# Mutating a nanobody against translation initiation factor 2 subunit beta

Our target was the beta subunit of translation initiation factor 2, from the archaeal group Candidatus Lokiarchaeota. The site combined an exposed strand, a charged helix and a cysteine-bearing loop.

Here is the target sequence: MSEEEYTKLLDRAFEKIPEGFHETDRWKIPTARLEFEGKNTLIVNFKEIIENLKRDDKHFIKFILQEVGTAGGIKGNKAILKGKQKLSTIDRLIKNYCEKFVICETCLKPDTVIIKEGRSHLLVCHACGTRHPVKL

And here is the starting binder, a nanobody: QVKLQQSGGGLVQPGGSLRLSCAASESISGILSMGWYRQAPGNQRELVATIRNDGKIHYADSVKGRFTISRDNAKNTVYLQMNNLEPGDTAVYYCNLFKRVATYEYASYWGQGTQVTVSS

Predicted complex (target, then binder):
């Protein structure tokens, strides 16, 4: 076994040992998948988006419908919007929703939930523990 | 791809002080937030302190007034000065760096951890 071959074997063994890292976590703002049904637009991955964001489906769809200026609602695991909508529009609105209702103002991480406190709602960050009032 | 190297830590008596350091392999001037977290055995990882790219700082209530987070952009390093240490501060301390890596994607990077033990 050559010295070069031995060195390459050692390098491969050490690839699995983190150096300066414990782990890396990634978060991706979910993007929509659209299909059209007659005059309507379906967000066919709506349930996945809601599960990723950990937000109330009715609150999320209400935001989207208001920002688009159209009617619609929840249809099973999908959302339906009246009219033919652009993917770029829907993806931008999802990002805007995240900036308003998901991202923590204190630490800028998305590890948040909304809880009800009496008649008010709080955005609670599980990364930093801060709590912020939100208007739904 | 960002690597974080931690240093400092160790064993101190109650009332003592330690300074933790976390050096990043790239510039920290554009990073969204940096912070220190800690985890005692059997517990969830909890926040200690954060500093945002705009300079805003937040401390956990349990360390407020005793700990100070700071950064030195020239050295790509974030620090945690820990004063008046208590046995309840015993934990592994992790530095964290949070950044945007694409238009719709963010990543957290963690240091290797540094043991802090406060014991008489």
């Amino acid at each position: 076994m050559s010295e070069e071959e031995y060195t390459k074997l050692l390098d491969r063994a050490f690839e699995k040992i983190p150096e300066g890292f414990h782990e890396t976590d990634r978060w991706k703002i979910p993007t929509a998948r659209l299909e059209f049904e007659g005059k309507n637009t379906l967000i066919v991955n709506f349930k996945e988006i809601i599960e990723n964001l950990k937000r109330d489906d009715k609150h999320f769809i209400k935001f989207i419908l208001q920002e688009v200026g159209t009617a619609g609602g929840i249809k099973g695991n999908k959302a339906i919007l009246k009219g033919k909508q652009k993917l770029s529009t829907i993806d931008r609105l999802i990002k805007n929703y995240c900036e308003k209702f998901v991202i923590c103002e204190t630490c800028l991480k998305p590890d948040t939930v909304i809880i009800k406190e009496g008649r008010s709602h709080l955005l609670v960050c599980h990364a930093c523990g801060t709590r912020h009032p939100v208007k739904l | 791809q960002v690597k974080l190297q931690q240093s400092g830590g160790g064993l101190v008596q109650p009332g003592g002080s330690l300074r933790l350091s976390c050096a990043a392999s790239e510039s920290i001037s554009g990073i969204l937030s940096m912070g220190w977290y800690r985890q005692a055995p059997g517990n969830q990882r909890e926040l200690v302190a954060t500093i945002r790219n705009d300079g805003k700082i937040h401390y956990a209530d349990s360390v407020k007034g005793r700990f100070t987070i700071s950064r030195d952009n020239a050295k790509n390093t974030v620090y945690l000065q820990m004063n008046n240490l208590e046995p309840g501060d015993t934990a592994v301390y992790y530095c964290n760096l949070f950044k945007r890596v694409a238009t719709y994607e963010y990543a957290s990077y963690w240091g290797q951890g540094t043991q802090v033990t406060v014991s008489s």

None of these binders was made or tested, so every structure and outcome is a prediction. Residues are numbered sequentially along each chain, without an antibody scheme.

At the start, the binder's third binding loop, CDR3, ran alongside the target strand, where its Y104, Y106 and S108 made backbone hydrogen bonds with target I29, W27 and D25. CDR1, CDR2 and binder F98 met the target loop from E105 to P110.

## R52F and N53Y

There was reason to expect that R52F with N53Y made binding far weaker than at the start. In CDR2, R52 had hydrogen-bonded to the backbone of target E105 and leaned on target L108, which binder N53 only grazed. The mutant could not be placed reliably. Phenylalanine cannot donate arginine's hydrogen bond, a plausible cause, though the bulky tyrosine may have contributed.

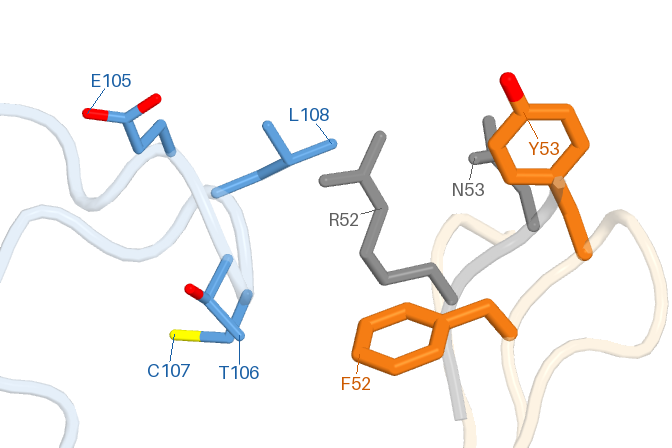
R52F and N53Y by target E105 and L108, with old side chains gray, new ones orange and target residues blue. Dashes in these pictures mark polar contacts in a single prediction; a bond that most other predictions lack is treated as absent in the text.

## V101L and S108G

For V101L with S108G, the summary was short: predicted binding stayed about level. In CDR3, the longer leucine rested against target R26, which valine had only brushed. Glycine kept the bond to target D25, since a backbone bond needs no side chain. The starting design stayed.

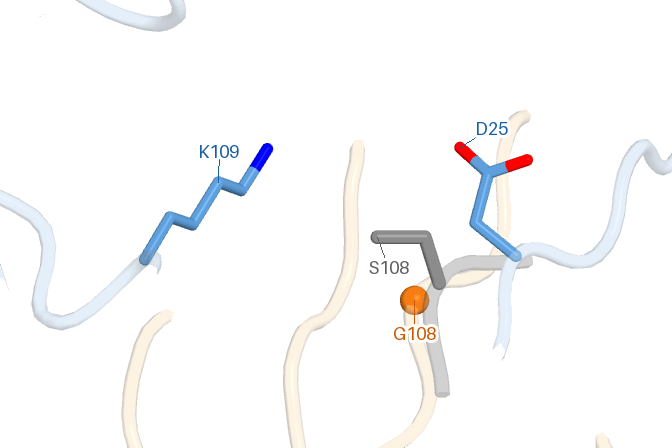
S108G beside target D25 and K109.

## H58D and Y106W

H58D with Y106W yielded a binder predicted to grip far less firmly than the starting design. H58 in CDR2 had lain against target T106 and T130, and binder Y106 against target W27 and I29. No dependable pose emerged. Aspartate may have covered the threonines poorly, or tryptophan may have crowded the strand.

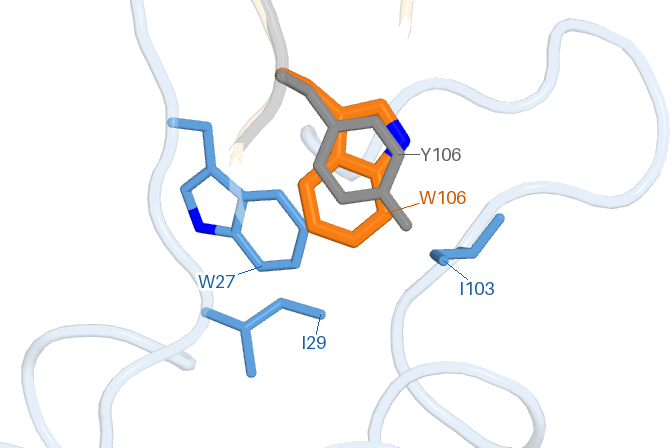
Y106W, laid onto the earlier pose, with target W27, I29 and I103.

## V101L

The computed outcome of V101L alone was no real change in binding. Like valine, leucine only skimmed target R26. The pose shifted, bringing binder T103 onto target K95 while binder Y109 left target T24, among other exchanges. The mutation was not kept.

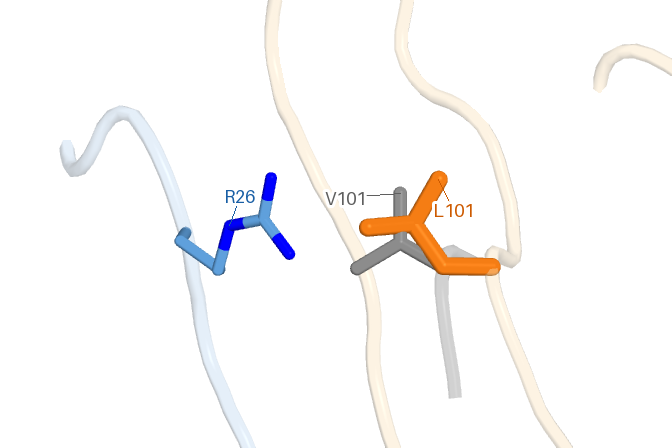
V101L near target R26, with the old binder laid onto the new pose.

## T103D and A107W

T103D with A107W probably made no difference to binding, according to the prediction. In CDR3, aspartate turned a glancing contact with target K95 into a salt bridge, and tryptophan lay on target R26 as alanine had. Binder W110 lost contact with target E23. So a new salt bridge did not guarantee a gain, and neither mutation stayed.

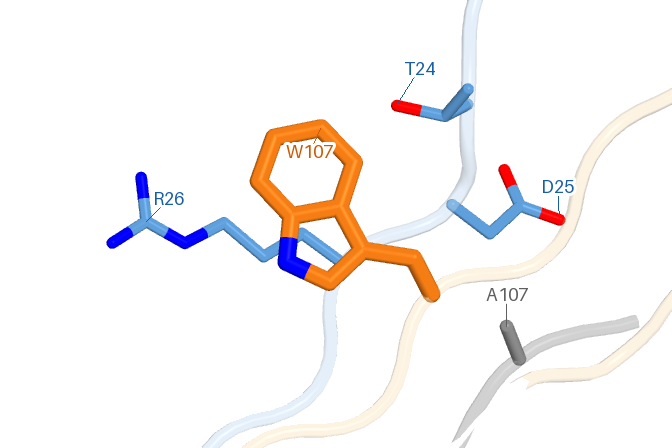
A107W beside target T24, D25 and R26.

## L32F and Y106F

With L32F and Y106F in place, predicted binding was stronger than at the start. In CDR1, F32 grazed target L108, as leucine had. Binder F106 kept its hold on target W27 but traded target I29 for target I103, a greasy neighbor that may suit a ring without a hydroxyl.

The pose also shifted, and binder R100, originally near the like charge of target K95, formed a salt bridge with target E99. Neither mutation was tried alone, and both entered the best design so far.

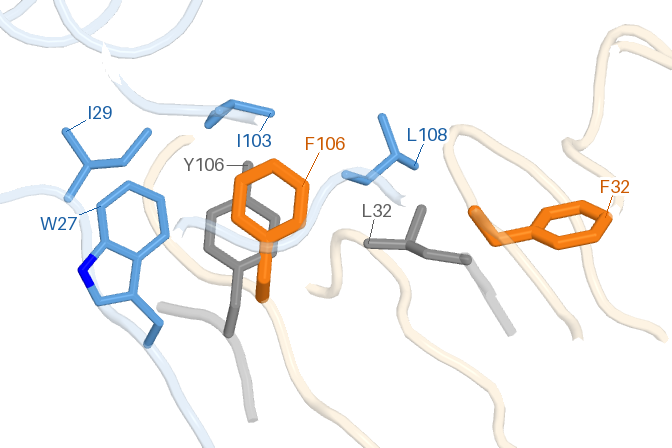
Y106F and L32F with target W27, I29, I103 and L108.

## V101L and T103E

There was reason to expect weaker binding from V101L with T103E. Leucine again skimmed target R26, while glutamate replaced threonine's packing against target K95 with a salt bridge. But binder R100 lost its bridge to target E99, and binder F106 left target I103. Those losses may have outweighed the new pairing. Both mutations were dropped.

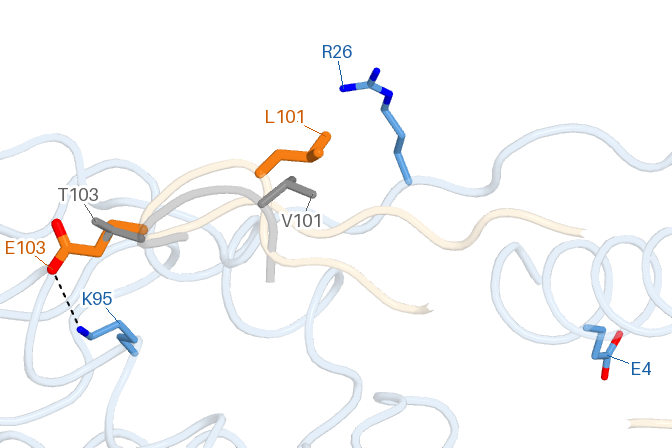
T103E and V101L with target E4, R26 and K95.

## I57T and V101L

For I57T with V101L, the direction of predicted binding was steeply downward. Position 57, in CDR2, had no lasting target contact with either side chain, while leucine settled against target R26. Again, the binder's contacts with target E99 and I103 disappeared, and the pair was discarded.

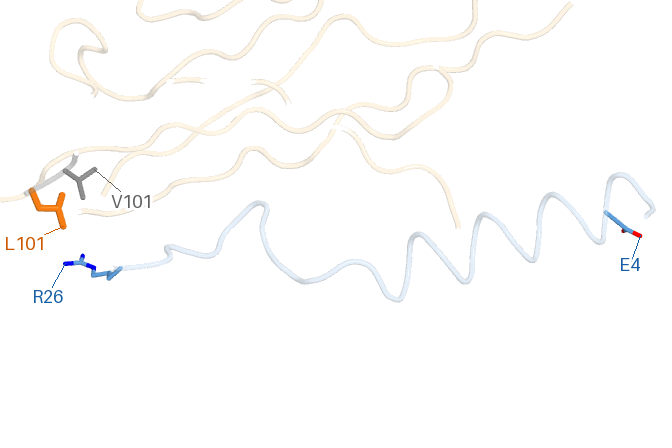
V101L with target E4 and R26.

## I57T

I57T alone yielded a binder expected to hold far less firmly than the best design so far. It could therefore account for the previous drop without V101L. The contacts do not explain why, as neither residue steadily touched the target. Perhaps isoleucine supported the shape of CDR2 better than the smaller, polar threonine. I57 stayed.

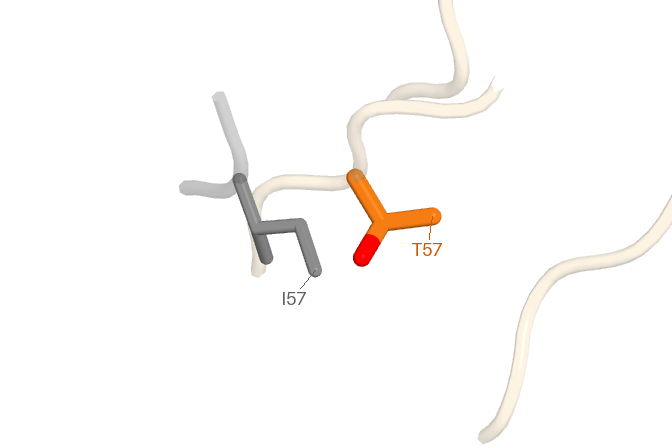
I57T, with no target residue close enough to draw.

## A102S and T103E

The modelled outcome of A102S with T103E was a gain in binding, and both were carried forward. Neither alanine nor serine had a steady target contact. Binder E103 both kept threonine's packing on target K95 and formed a salt bridge with it. Glutamate's length may let it lie along the lysine while pairing charges, though we cannot exclude an effect of serine on the loop.

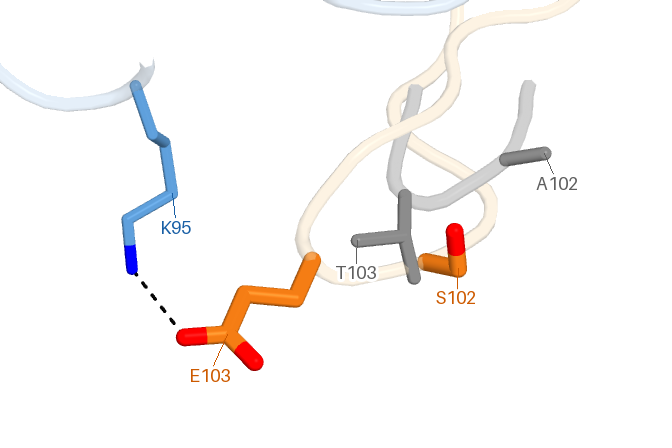
T103E and A102S with target K95.

## V101L

On this updated design, the prediction was that V101L probably impaired binding. Leucine pressed on target R26, where valine had only brushed it, and binder F106 gained target I29. Added contacts do not explain a loss, but notice that the same mutation had been neutral in the starting design. Valine stayed.

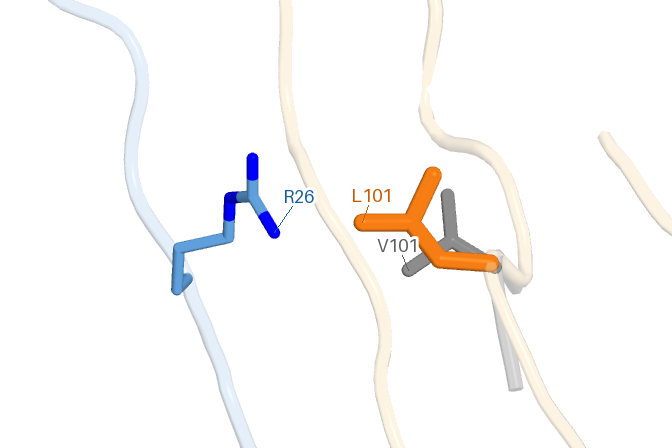
V101L by target R26, with the old binder laid onto the new pose.

## S33W and E103Q

With S33W and E103Q in place, computed binding was far weaker than for the best design so far, and no trustworthy pose was found. The small S33 in CDR1 had nestled against target C107 and L108, where tryptophan may not fit. Glutamine also removed the charge that had paired with target K95. Either could have mattered, and neither was kept.

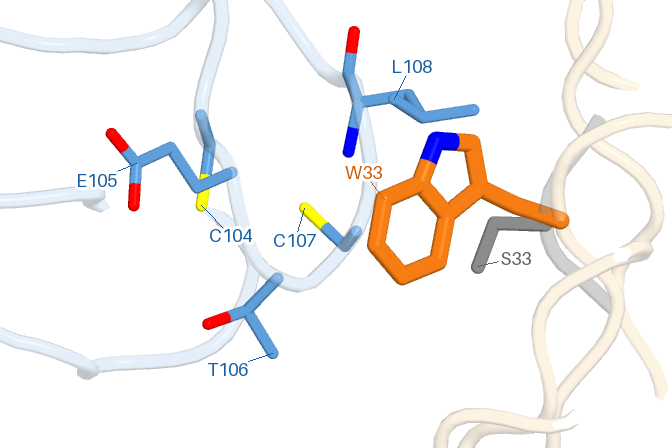
S33W, laid onto the earlier pose, with target C104 through L108.

## S108D

There was reason to expect that S108D made binding stronger. This CDR3 position kept its backbone bond with target D25, and the new carboxylate formed a salt bridge with target K109. Binder Y109 also settled onto target T24. Here the credit belonged to a single mutation, most likely through charge pairing, and it joined the best design so far.

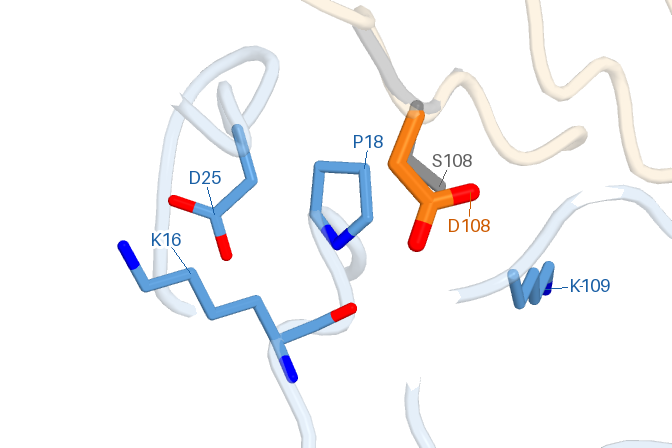
S108D with target D25 and K109, the old binder laid onto the new pose.

## F98L and F106Y

In short, F98L with F106Y sent predicted binding sharply downward. Binder F98 had spanned target L108, K109 and P110, whereas leucine reached only L108. The restored tyrosine moved from target I103 back to I29. Binder R100 again approached target K95, and binder Y104 lost hydrogen bonds to the backbone of target D91 and R92. Either mutation could have contributed, and both phenylalanines stayed.

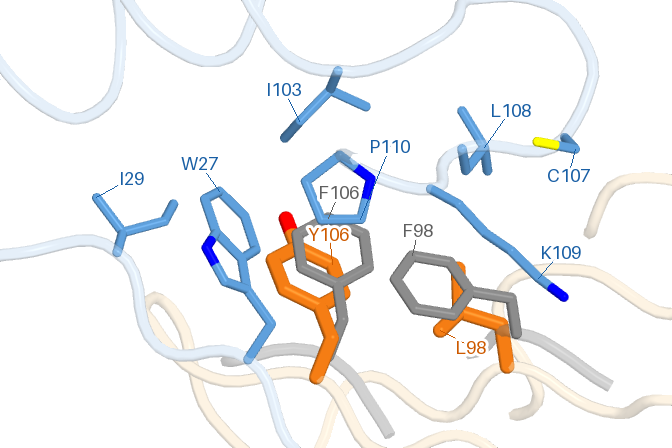
F106Y and F98L with target W27, I29, I103 and C107 through P110.

## R100F

R100F yielded a binder predicted to grip far less firmly. Arginine had reached from CDR3 to pair with target E99, but phenylalanine found no steady partner. Binder Y104 also lost its bonds to target D91 and R92. An uncharged ring seemed a poor match for this charged helix, and arginine remained.

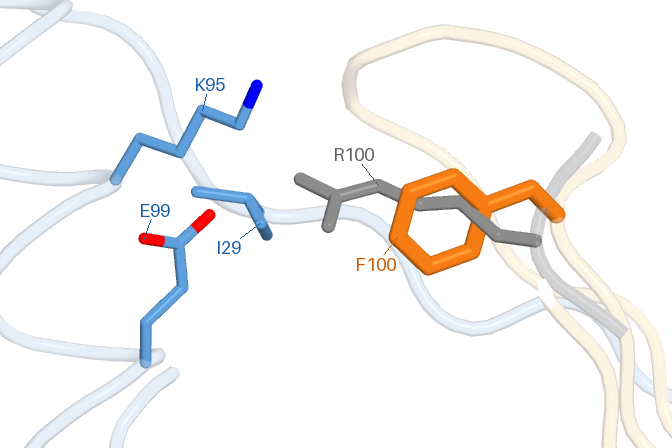
R100F with target I29, K95 and E99.

## V101G and Y109G

The computed outcome of V101G with Y109G was a large loss of binding. Binder G101 gave up valine's light touch on target R26. Binder Y109 had rested on target T24, while its replacement only grazed target F21 and H22 in a shifted pose. The glycines may have loosened CDR3 as well as removing surface, and neither was retained.

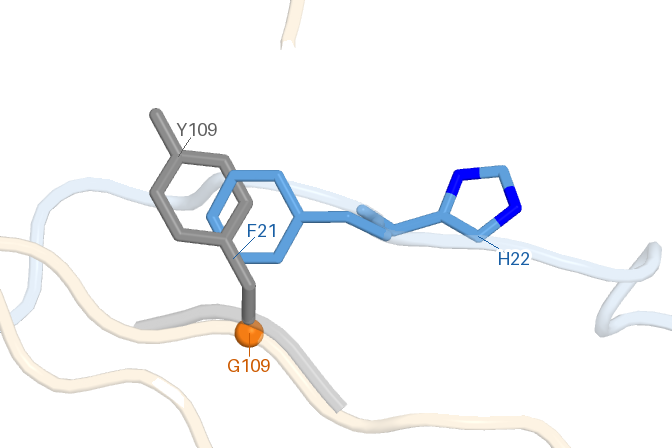
Y109G near target F21 and H22, the old binder laid onto the new pose.

## F98I and D108W

F98I with D108W probably impaired binding severely, going by the prediction. Isoleucine touched target C107 and L108, losing the ring's reach to target K109 and P110. Tryptophan kept the backbone bond to target D25 and spread across strand and loop, but gave up the salt bridge with target K109. The pose shifted, and binder S33 and R52 lost their holds on the loop, perhaps displaced by the added bulk. The pair was dropped.

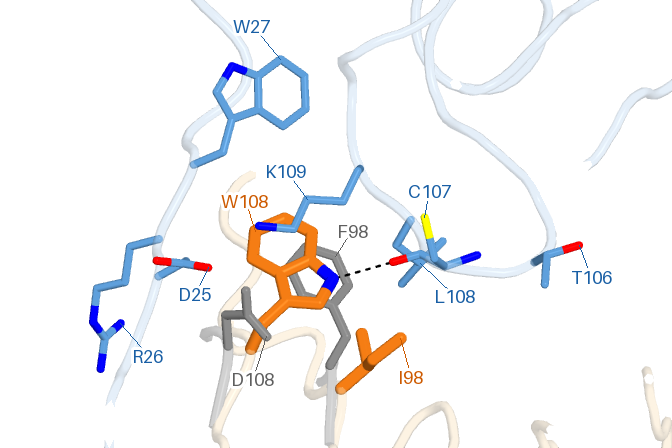
D108W and F98I with target D25 through W27 and T106 through K109, the old binder laid onto the new pose.

## What the predictions favor

The best design overall carried L32F, A102S, T103E, Y106F and S108D, and its predicted binding was far stronger than at the start.

Here is its sequence: QVKLQQSGGGLVQPGGSLRLSCAASESISGIFSMGWYRQAPGNQRELVATIRNDGKIHYADSVKGRFTISRDNAKNTVYLQMNNLEPGDTAVYYCNLFKRVSEYEFADYWGQGTQVTVSS

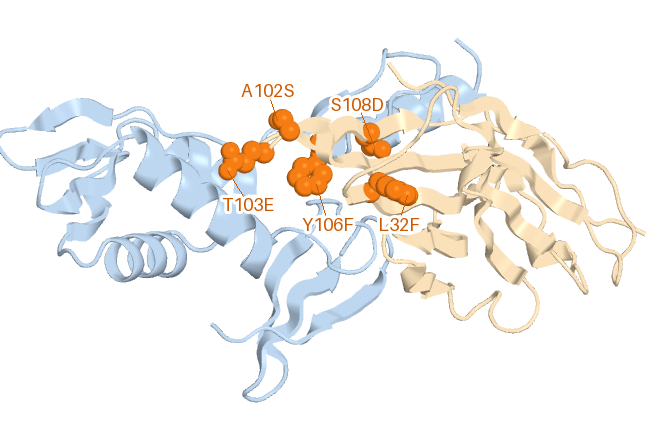
The final complex, with the target pale blue, the binder pale orange and mutated side chains as orange spheres.

So what did this target want? The predictions favored a CDR3 paired with the target strand through the backbone of binder positions 104, 106 and 108, surrounded by complementary charges. Binder R100 met target E99, binder D108 met target K109, and binder E103 and E105 met target K95 and R26. Single mutations supported R100 and D108 most directly.

They also favored designs with phenylalanine at binder position 98, over the target loop, and at 106, against target W27 and I103. The binder's small S33, hydrogen-bonding R52 and flat H58 completed its hold on the loop, although all these positions were changed only in double mutants.

On the binder, the predictions argued against threonine at 57, despite its lack of steady contact, and leucine at 101, which never helped. More tentatively, they disfavored tryptophan at 33, 106 or 108, aliphatic replacements for F98, and paired glycines at 101 and 109.